Picture an arginine at the edge of a protein surface, just past the end of a β-strand, carrying a positive charge that any partner must answer. Beside it the strand offers exposed backbone, and further off a helix shows a greasy face. The protein is the 6-phosphogluconate dehydrogenase NADP-binding domain-containing protein from an unclassified Vulcanisaeta, perhaps one domain of it.

Target: MKFCIVGLGRMGRGIAVNLLGRGHVVYGYDVNKSVYQSLTNLGLRALNDASECPTDVDYVILALPTGNEVIDVLKQLHTKSTILDTTTMGIEELNEVLNTVNREGLNYLTVRLEGGPKQAE

The partner was a minibinder of three helices.

Starting binder: NEEEYVLDFRLRSAKRIAKLMMKEKDDDDDEEFRRMLRKFAKRLEKIEKEFEEYMKKNDDDDDKEELRRIMGLFEDLVEDFAKFMLERIFNDR

This is the structural model for those sequences.
């Protein structure tokens, strides 16, 4: 399968490593390019911005720090692929994100992985 | 109220996404995936009916406790779906 992961912090990197280890095609983007070295050694296809997510990926996965960053990414995505957002957000943040989802016509669902944010380190 | 808006939106999105996934898998030999999608859609329909009944009462003077219960049912459903998707992705099944 093909995946595009936007956000390569703790959660996003963990997802990327697992998907790459299973032989999936994984595109990834993060504003912090220092994460790319280790991930590209594992086969990650690093992107220059979120808009470069290929339109033929099976899923787009978001793992971002805040709803504001989710909104910024959603405005850049030009995809019909299902977007699974693992970002932890409060209700007000999620409301703003959903307004953007509606305006952009995106197939979006927030998912709380479980243990989701419980990977407290 | 923001909670009602968010729940209504998420319910509609979940329904649309499940429908799209069922179409993509119509010709596929992944019986386990299709069975899970049918279970997801059935649970979602029950939650939608409970939410509709809640919204009828909401015109009077509603109890937010009922809304939170319905939201909890939806959160459980989405969590189960996410776990299934991750298991399928990791195991390529």
């Amino acid at each position: 399968m093909k995946f595009c992961i936007v956000g390569l912090g703790r959660m996003g990197r963990g997802i990327a490593v697992n998907l790459l280890g299973r032989g999936h095609v994984v595109y990834g983007y993060d504003v912090n390019k220092s994460v790319y070295q280790s991930l590209t050694n594992l086969g990650l296809r690093a992107l220059n911005d979120a808009s470069e997510c290929p339109t033929d990926v099976d899923y787009v996965i978001l793992a971002l720090p805040t709803g504001n960053e989710v909104i910024d990414v959603l405005k850049q995505l030009h995809t019909k692929s299902t977007i699974l957002d693992t970002t932890t957000m409060g209700i007000e943040e999620l409301n703003e994100v959903l307004n953007t989802v509606n305006r952009e016509g995106l197939n979006y669902l927030t998912v709380r992985l479980e243990g989701g944010p419980k990977q407290a380190e | 109220n923001e909670e009602e808006y968010v729940l209504d939106f998420r319910l509609r999105s979940a329904k649309r996404i499940a429908k799209l996934m069922m179409k993509e898998k119509d010709d596929d030999d992944d019986e386990e995936f299709r069975r899970m999608l049918r279970k997801f859609a059935k649970r979602l329909e029950k939650i939608e009916k409970e939410f509709e009944e809640y919204m009828k009462k909401n015109d009077d003077d509603d109890d937010k406790e009922e809304l939170r219960r319905i939201m909890g049912l939806f959160e459980d459903l989405v969590e189960d779906f996410a776990k299934f998707m991750l298991e399928r992705i990791f195991n390529d099944r």

That arginine is the target's Arg112. The strand runs through Asn107 to Thr110, and the greasy helix carries Ile91, Leu94 and Leu98. The binder met them with its helices 1 and 3, while helix 2 sat mostly behind. Everything here, structures and outcomes alike, was computed; no binding was ever measured.

The first mutant carried two changes, Glu45 to Gln and Ala82 to Ser. Glu45, on helix 2, had no steady contact with the target; Ala82, on helix 3, lay against the target's Val111. The mutant was predicted to bind better, and became the running best. Gln45 still touched nothing, but the Ser82 side chain now hydrogen-bonded to the backbone of Arg112. A small polar group beside exposed backbone plausibly helped.

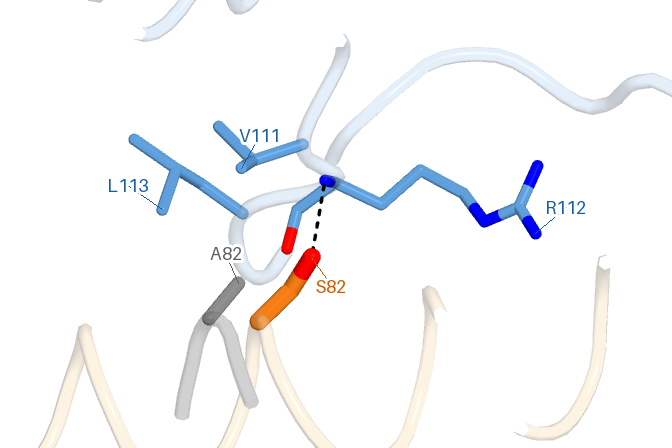
Binder change Ala82 to Ser, old side chain gray and new one orange, with the target's Val111, Arg112 and Leu113 in blue. The close-ups each come from a single predicted structure, whose polar contacts are dashed; the discussion ignores those that don't recur across predictions.

Next came Arg16 to Tyr, Ile17 to Met and Phe81 to Tyr. On helix 1, Arg16 hydrogen-bonded to the target's Asn107, and Ile17 nestled against Thr82, Asn107, Tyr108 and Leu109. Phe81, on helix 3, covered Leu109. This mutant was predicted to bind far worse, so the running best stood. The model could not place it reliably, leaving no new contacts to read. Losing the positive charge at 16 may have been part of the trouble.

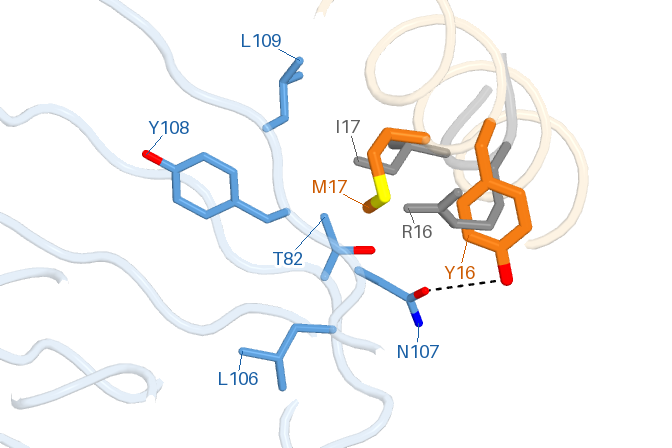
Binder changes Ile17 to Met and Arg16 to Tyr, with the target's Thr82, Leu106, Asn107, Tyr108 and Leu109.

Another mutant combined Val6 to His, Arg16 to Gln and Ser82 to Met. Val6, on helix 1, sat among the target's Ile91, Leu94, Asn95 and Leu98; Arg16 and Ser82 held the hydrogen bonds already described. Far worse binding was predicted, and the running best was kept. Again no dependable placement emerged. Histidine is larger and more polar than valine, which may suit that greasy pocket poorly.

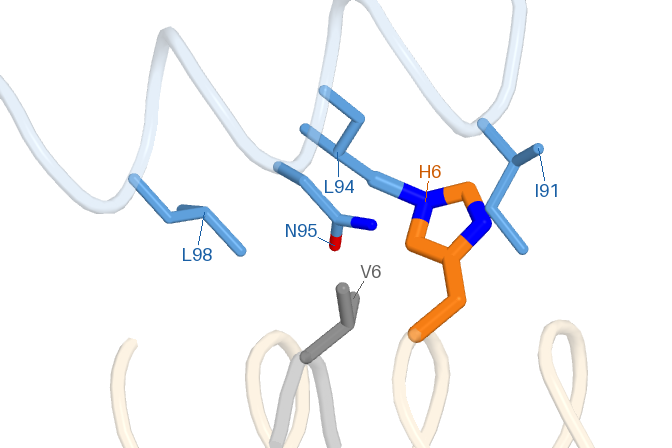
Binder change Val6 to His, with the target's Ile91, Leu94, Asn95 and Leu98.

Then Phe9 became Trp and Asn91 became Gln. Phe9, on helix 1, leaned on the target's Leu98, Val101 and Asn102; Asn91, near the end of helix 3, only brushed Arg22. The pair was predicted to bind worse and was dropped. Trp9 kept Leu98 and Asn102 but let go of Val101, while Gln91 grazed Arg22 and His24. Perhaps the larger ring fitted less well.

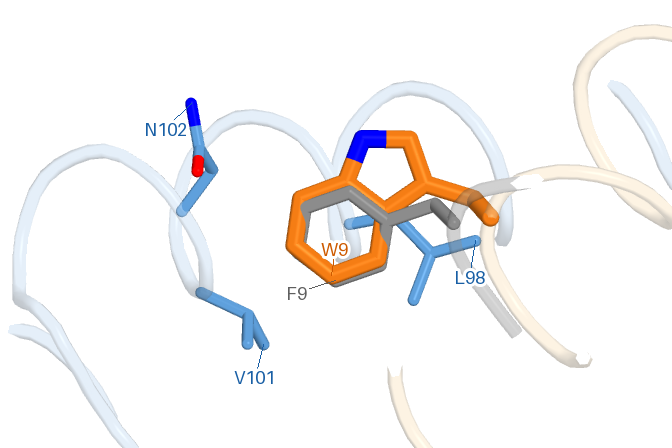
Binder change Phe9 to Trp, with the target's Leu98, Val101 and Asn102.

The following mutant had Arg10 to His, Glu75 to Leu and Phe81 to Met. Arg10, on helix 1, lay along the target's Leu94 and hydrogen-bonded to Thr110. Glu75, on helix 3, formed a salt bridge with Arg112, and its backbone hydrogen-bonded there too. Phe81 covered Leu109. The prediction was far worse binding, and the running best did not move. No trustworthy contacts were modelled, but removing a negative charge opposite Arg112 is a likely contributor.

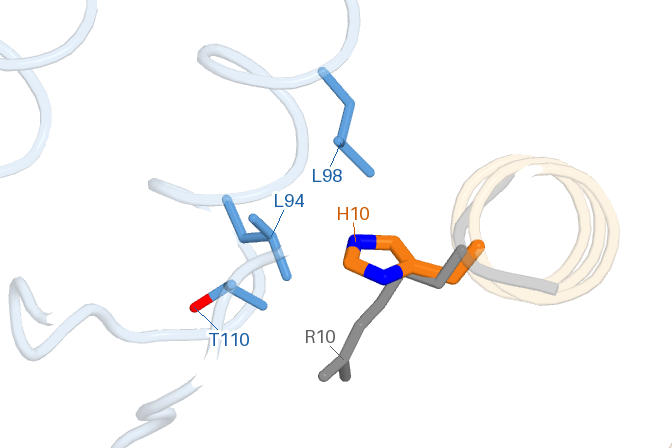
Binder change Arg10 to His, with the target's Leu94, Leu98 and Thr110.

Phe33 to Tyr and Asn91 to Leu were tried together. Phe33, on helix 2, just reached the target's Tyr59, and Asn91 brushed Arg22. This mutant, too, was predicted to bind worse, and was not carried on. Yet Tyr33 gained a hydrogen bond to Tyr59, and Leu91 rested on Asn18, with its backbone hydrogen-bonding to Asn18 and Arg22. Binder Glu2 even moved off the like-charged Glu92. The contacts do not explain the result.

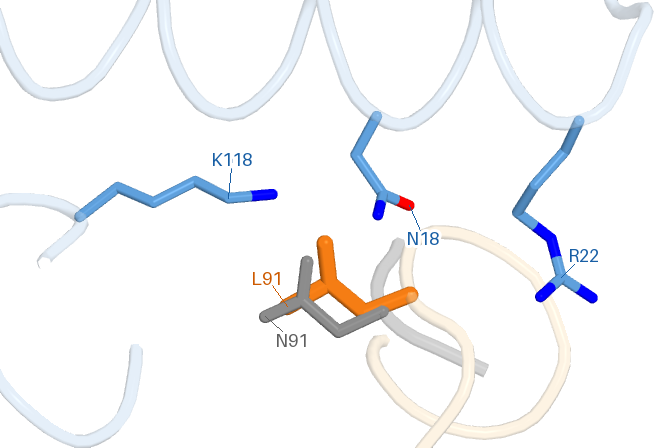
Binder change Asn91 to Leu, with the target's Asn18, Arg22 and Lys118.

Glu75 changed again, this time to Trp, alongside Asn91 to Gly. At stake were Glu75's salt bridge and backbone hydrogen bond to the target's Arg112, and Asn91's faint touch on Arg22. Predicted binding was worse, and the running best remained. Neither new residue was placed reliably. Tryptophan has no charge to offer Arg112, which may have counted against it.

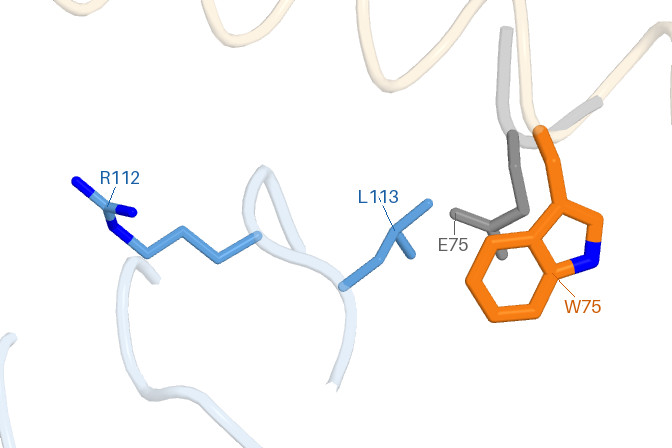
Binder change Glu75 to Trp, with the target's Arg112 and Leu113.

A triple mutant followed: Glu2 to Leu, Val6 to Ala and Arg16 to Met. Glu2, at the start of helix 1, lay against the target's Glu92 despite their like charges. Val6 filled its greasy pocket, and Arg16 held Asn107. Far worse binding was predicted, so none of the three was kept. With no reliable pose, blame cannot be divided, though alanine would fill less of the pocket than valine.

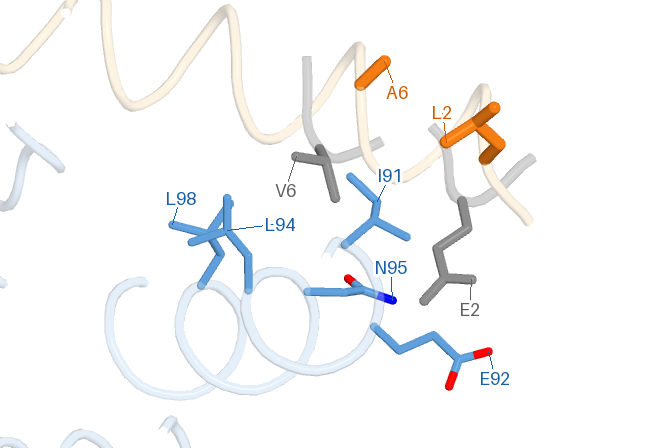
Binder changes Val6 to Ala and Glu2 to Leu, laid onto the earlier design's pose, with the target's Ile91, Glu92, Leu94, Asn95 and Leu98.

Val6 to Tyr came with Arg16 to Leu, touching the same pocket and the same hydrogen bond to the target's Asn107. This mutant was also predicted to bind far worse, and the running best held. Its placement was unreliable. Tyrosine is much bulkier than valine, and leucine cannot replace arginine's charge; either could matter.

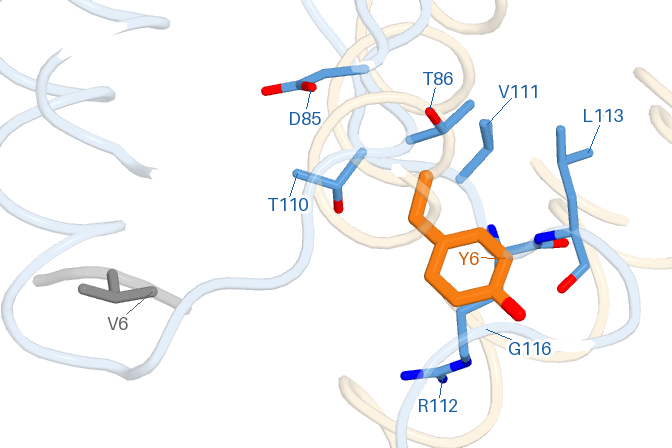
Binder change Val6 to Tyr, laid onto the earlier design's pose, with the target's Asp85, Thr86, Thr110, Val111, Arg112, Leu113 and Gly116.

Now Tyr5 to Phe, Val78 to Tyr and Arg93 to Asp. Tyr5, on helix 1, lay against the target's Asn95 and Asn99 and hydrogen-bonded to Asn99. Val78, on helix 3, skimmed Thr110 and Val111, and Arg93, in the tail, touched nothing steadily. Worse binding was predicted, and the running best stayed put. Phe5 kept the packing but not the hydrogen bond. Tyr78 gained hydrogen bonds to Thr110 and to the backbone of Thr110 and Val111, but Arg10, Glu75 and Ser82 lost polar contacts. Those losses may have outweighed the gains.

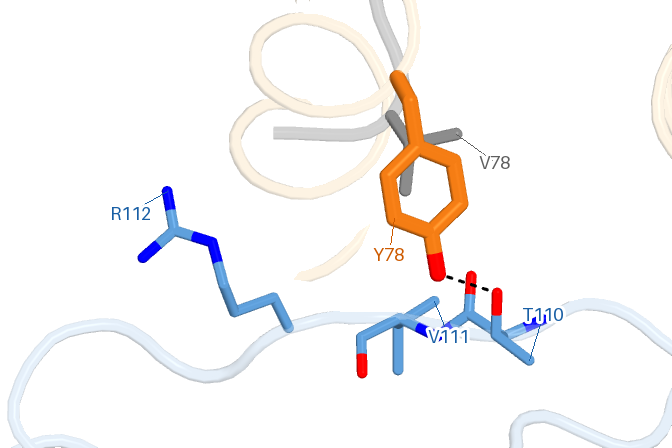
Binder change Val78 to Tyr, with the target's Thr110, Val111 and Arg112.

Glu2 to Leu returned, with Ile17 to Val and Val78 to His. Before, Glu2 faced the target's Glu92, Ile17 sat against Thr82, Asn107, Tyr108 and Leu109, and Val78 skimmed Thr110 and Val111. This mutant was predicted to bind better and became the running best. Leu2 settled on Ile91, Glu92 and Asn95; Val17 kept all its partners but Thr82; His78 hydrogen-bonded to Thr110, side chain and backbone. Ser13 also gained a hydrogen bond to Tyr108's backbone, though Phe9, Arg10 and Met21 each gave up a contact. Removing a negative charge near Glu92 is one plausible benefit.

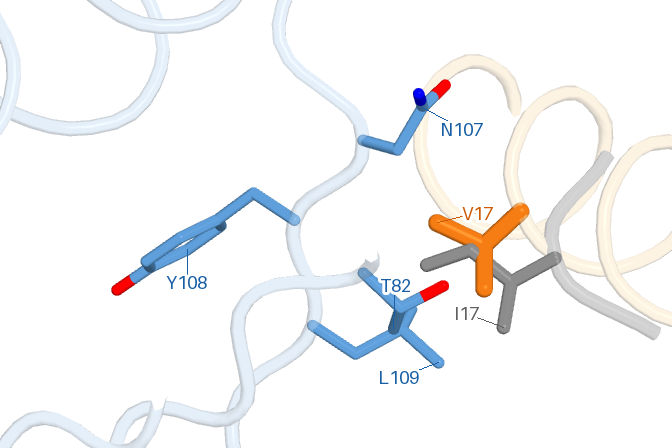
Binder change Ile17 to Val, with the target's Thr82, Asn107, Tyr108 and Leu109.

Phe33 to Ile, Ser82 to Arg and Asp92 to Tyr made up another mutant. Phe33 barely met the target's Tyr59, Ser82 contacted Arg112 and hydrogen-bonded to its backbone, and Asp92, in the tail, grazed Arg22. Far worse binding was predicted, and the changes were discarded. The pose was not dependable. Arginine, like the methionine tried earlier at 82, is much larger than serine, and may not fit.

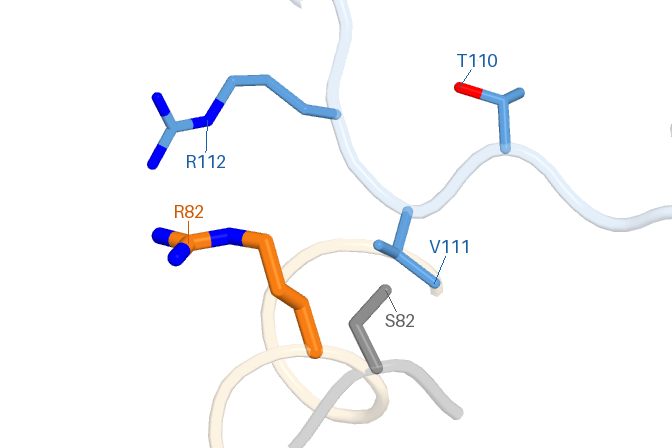
Binder change Ser82 to Arg, with the target's Thr110, Val111 and Arg112.

On helix 1, Ser13 became Gln and Arg16 became Lys. In the running best, Ser13 hydrogen-bonded to the backbone of the target's Tyr108, and Arg16 to that of Leu106. The double mutant was predicted to bind better and replaced the running best. Gln13 now reached the backbone of both Leu106 and Tyr108, and Lys16 kept its bond to Leu106. Glutamine's extra length probably helped it span the two.

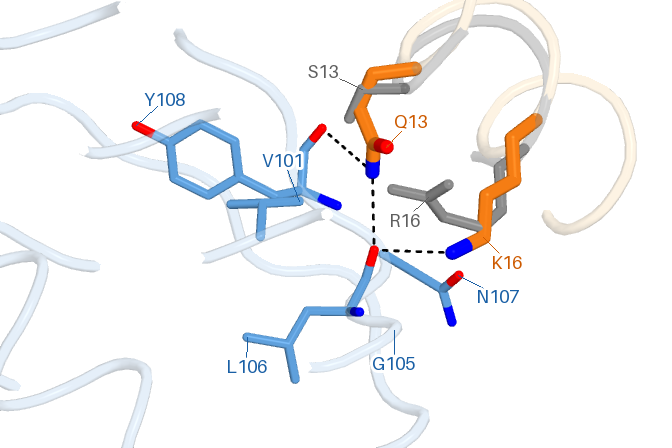
Binder changes Ser13 to Gln and Arg16 to Lys, with the target's Val101, Gly105, Leu106, Asn107 and Tyr108.

Arg10 to Lys was paired with Glu79 to Arg. Arg10 lay along the target's Leu94, and Glu79, on helix 3, sat near the like-charged Glu114. The mutant was predicted to bind worse, leaving the running best in place. Lys10 merely skimmed Leu94 and Leu98, and Arg79 made only light contact with Glu114, although opposite charges might have been expected to help. The weaker packing at 10 may have contributed.

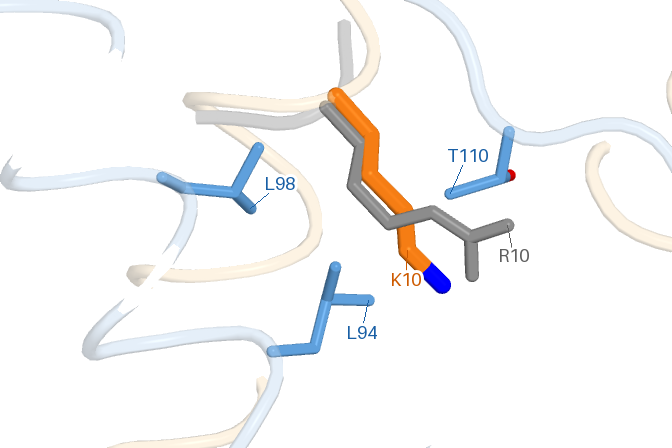
Binder change Arg10 to Lys, with the target's Leu94, Leu98 and Thr110.

Leu2 to Ala, Gln13 to Asp and Ala41 to Leu came next. Leu2 covered the target's Ile91, Glu92 and Asn95, Gln13 held the backbone of Leu106 and Tyr108, and Ala41, on helix 2, touched nothing. Far worse binding was predicted, and the running best survived. Ala2 and Asp13 only grazed their old neighbours, and Gln13's hydrogen bonds were gone; Arg10 regained Thr110. Both new side chains are shorter, which probably cost contact.

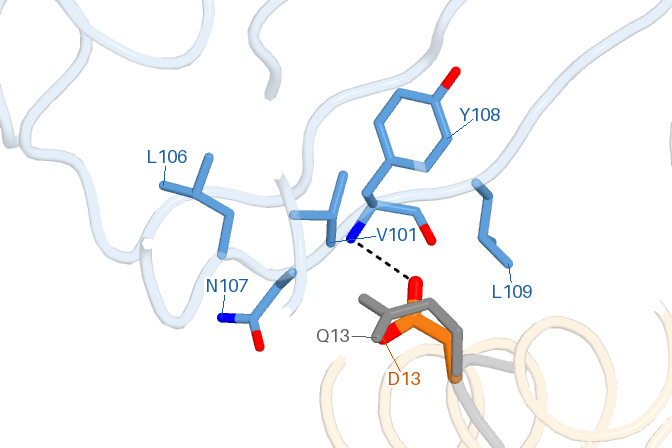
Binder change Gln13 to Asp, with the target's Val101, Leu106, Asn107, Tyr108 and Leu109.

Phe9 to Ala, Ala14 to Met and Leu86 to Met formed one more mutant. Phe9 leaned on the target's Leu98 and Asn102, Ala14, on helix 1, scarcely met Leu109, and Leu86, on helix 3, covered Val111 and Leu113. It was predicted to bind better and became the running best. Ala9 kept Leu98, Met14 now lay against Leu109, and Met86 kept Leu113 but not Val111. Gln13 lost its bond to Leu106, and Ser82 its packing against Arg112. Met14's added greasy surface may have compensated.

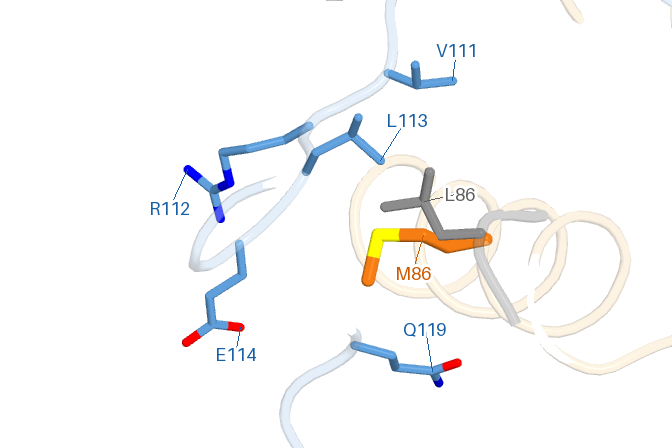
Binder change Leu86 to Met, with the target's Val111, Arg112, Leu113, Glu114 and Gln119.

That mutant was the overall best, predicted to bind far better than the starting design.

Best design: NLEEYVLDARLRQMKKVAKLMMKEKDDDDDEEFRRMLRKFAKRLQKIEKEFEEYMKKNDDDDDKEELRRIMGLFEDLHEDFSKFMMERIFNDR

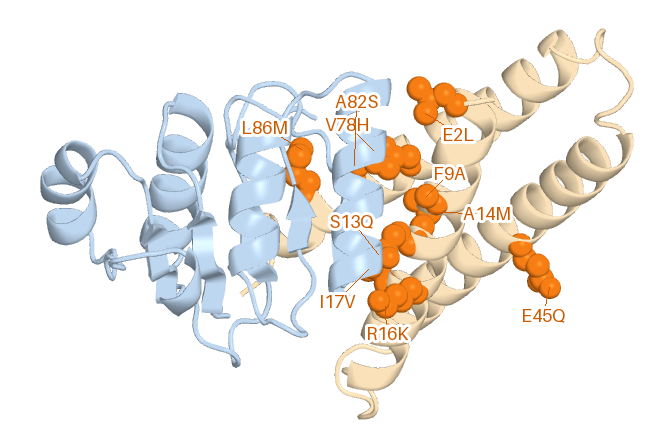
The whole final complex, target pale blue and binder pale orange, with side chains that differ from the start as orange spheres.

So what does this target want? The predictions favor a greasy first turn on helix 1: leucine at 2 and valine at 6, against the target's Ile91 and Asn95. Every replacement of Val6 fell in a far worse mutant, though never alone. Position 9 accepted alanine, while tryptophan appeared in a worse mutant. Tyr5 and Arg10 are best left as they are, on thinner evidence.

Along the strand, the predictions favor glutamine at 13, methionine at 14, valine at 17 and a long, positively charged side chain at 16. Tyrosine, glutamine, methionine and leucine at 16 all came in far worse mutants, again in company.

On helix 3, they favor histidine at 78 for Thr110, a small residue at 82, and acidic residues at 75 and 79 near Arg112, with Glu79 forming the salt bridge in the best design. Phe81, Met85, Met86, Ile89 and Phe90 supply greasy cover. What to avoid is bulk at 82, lost charge at 16 or 75, and short side chains at 2 or 13. Because changes always travelled together, each of these is a lead to test singly, not a settled rule.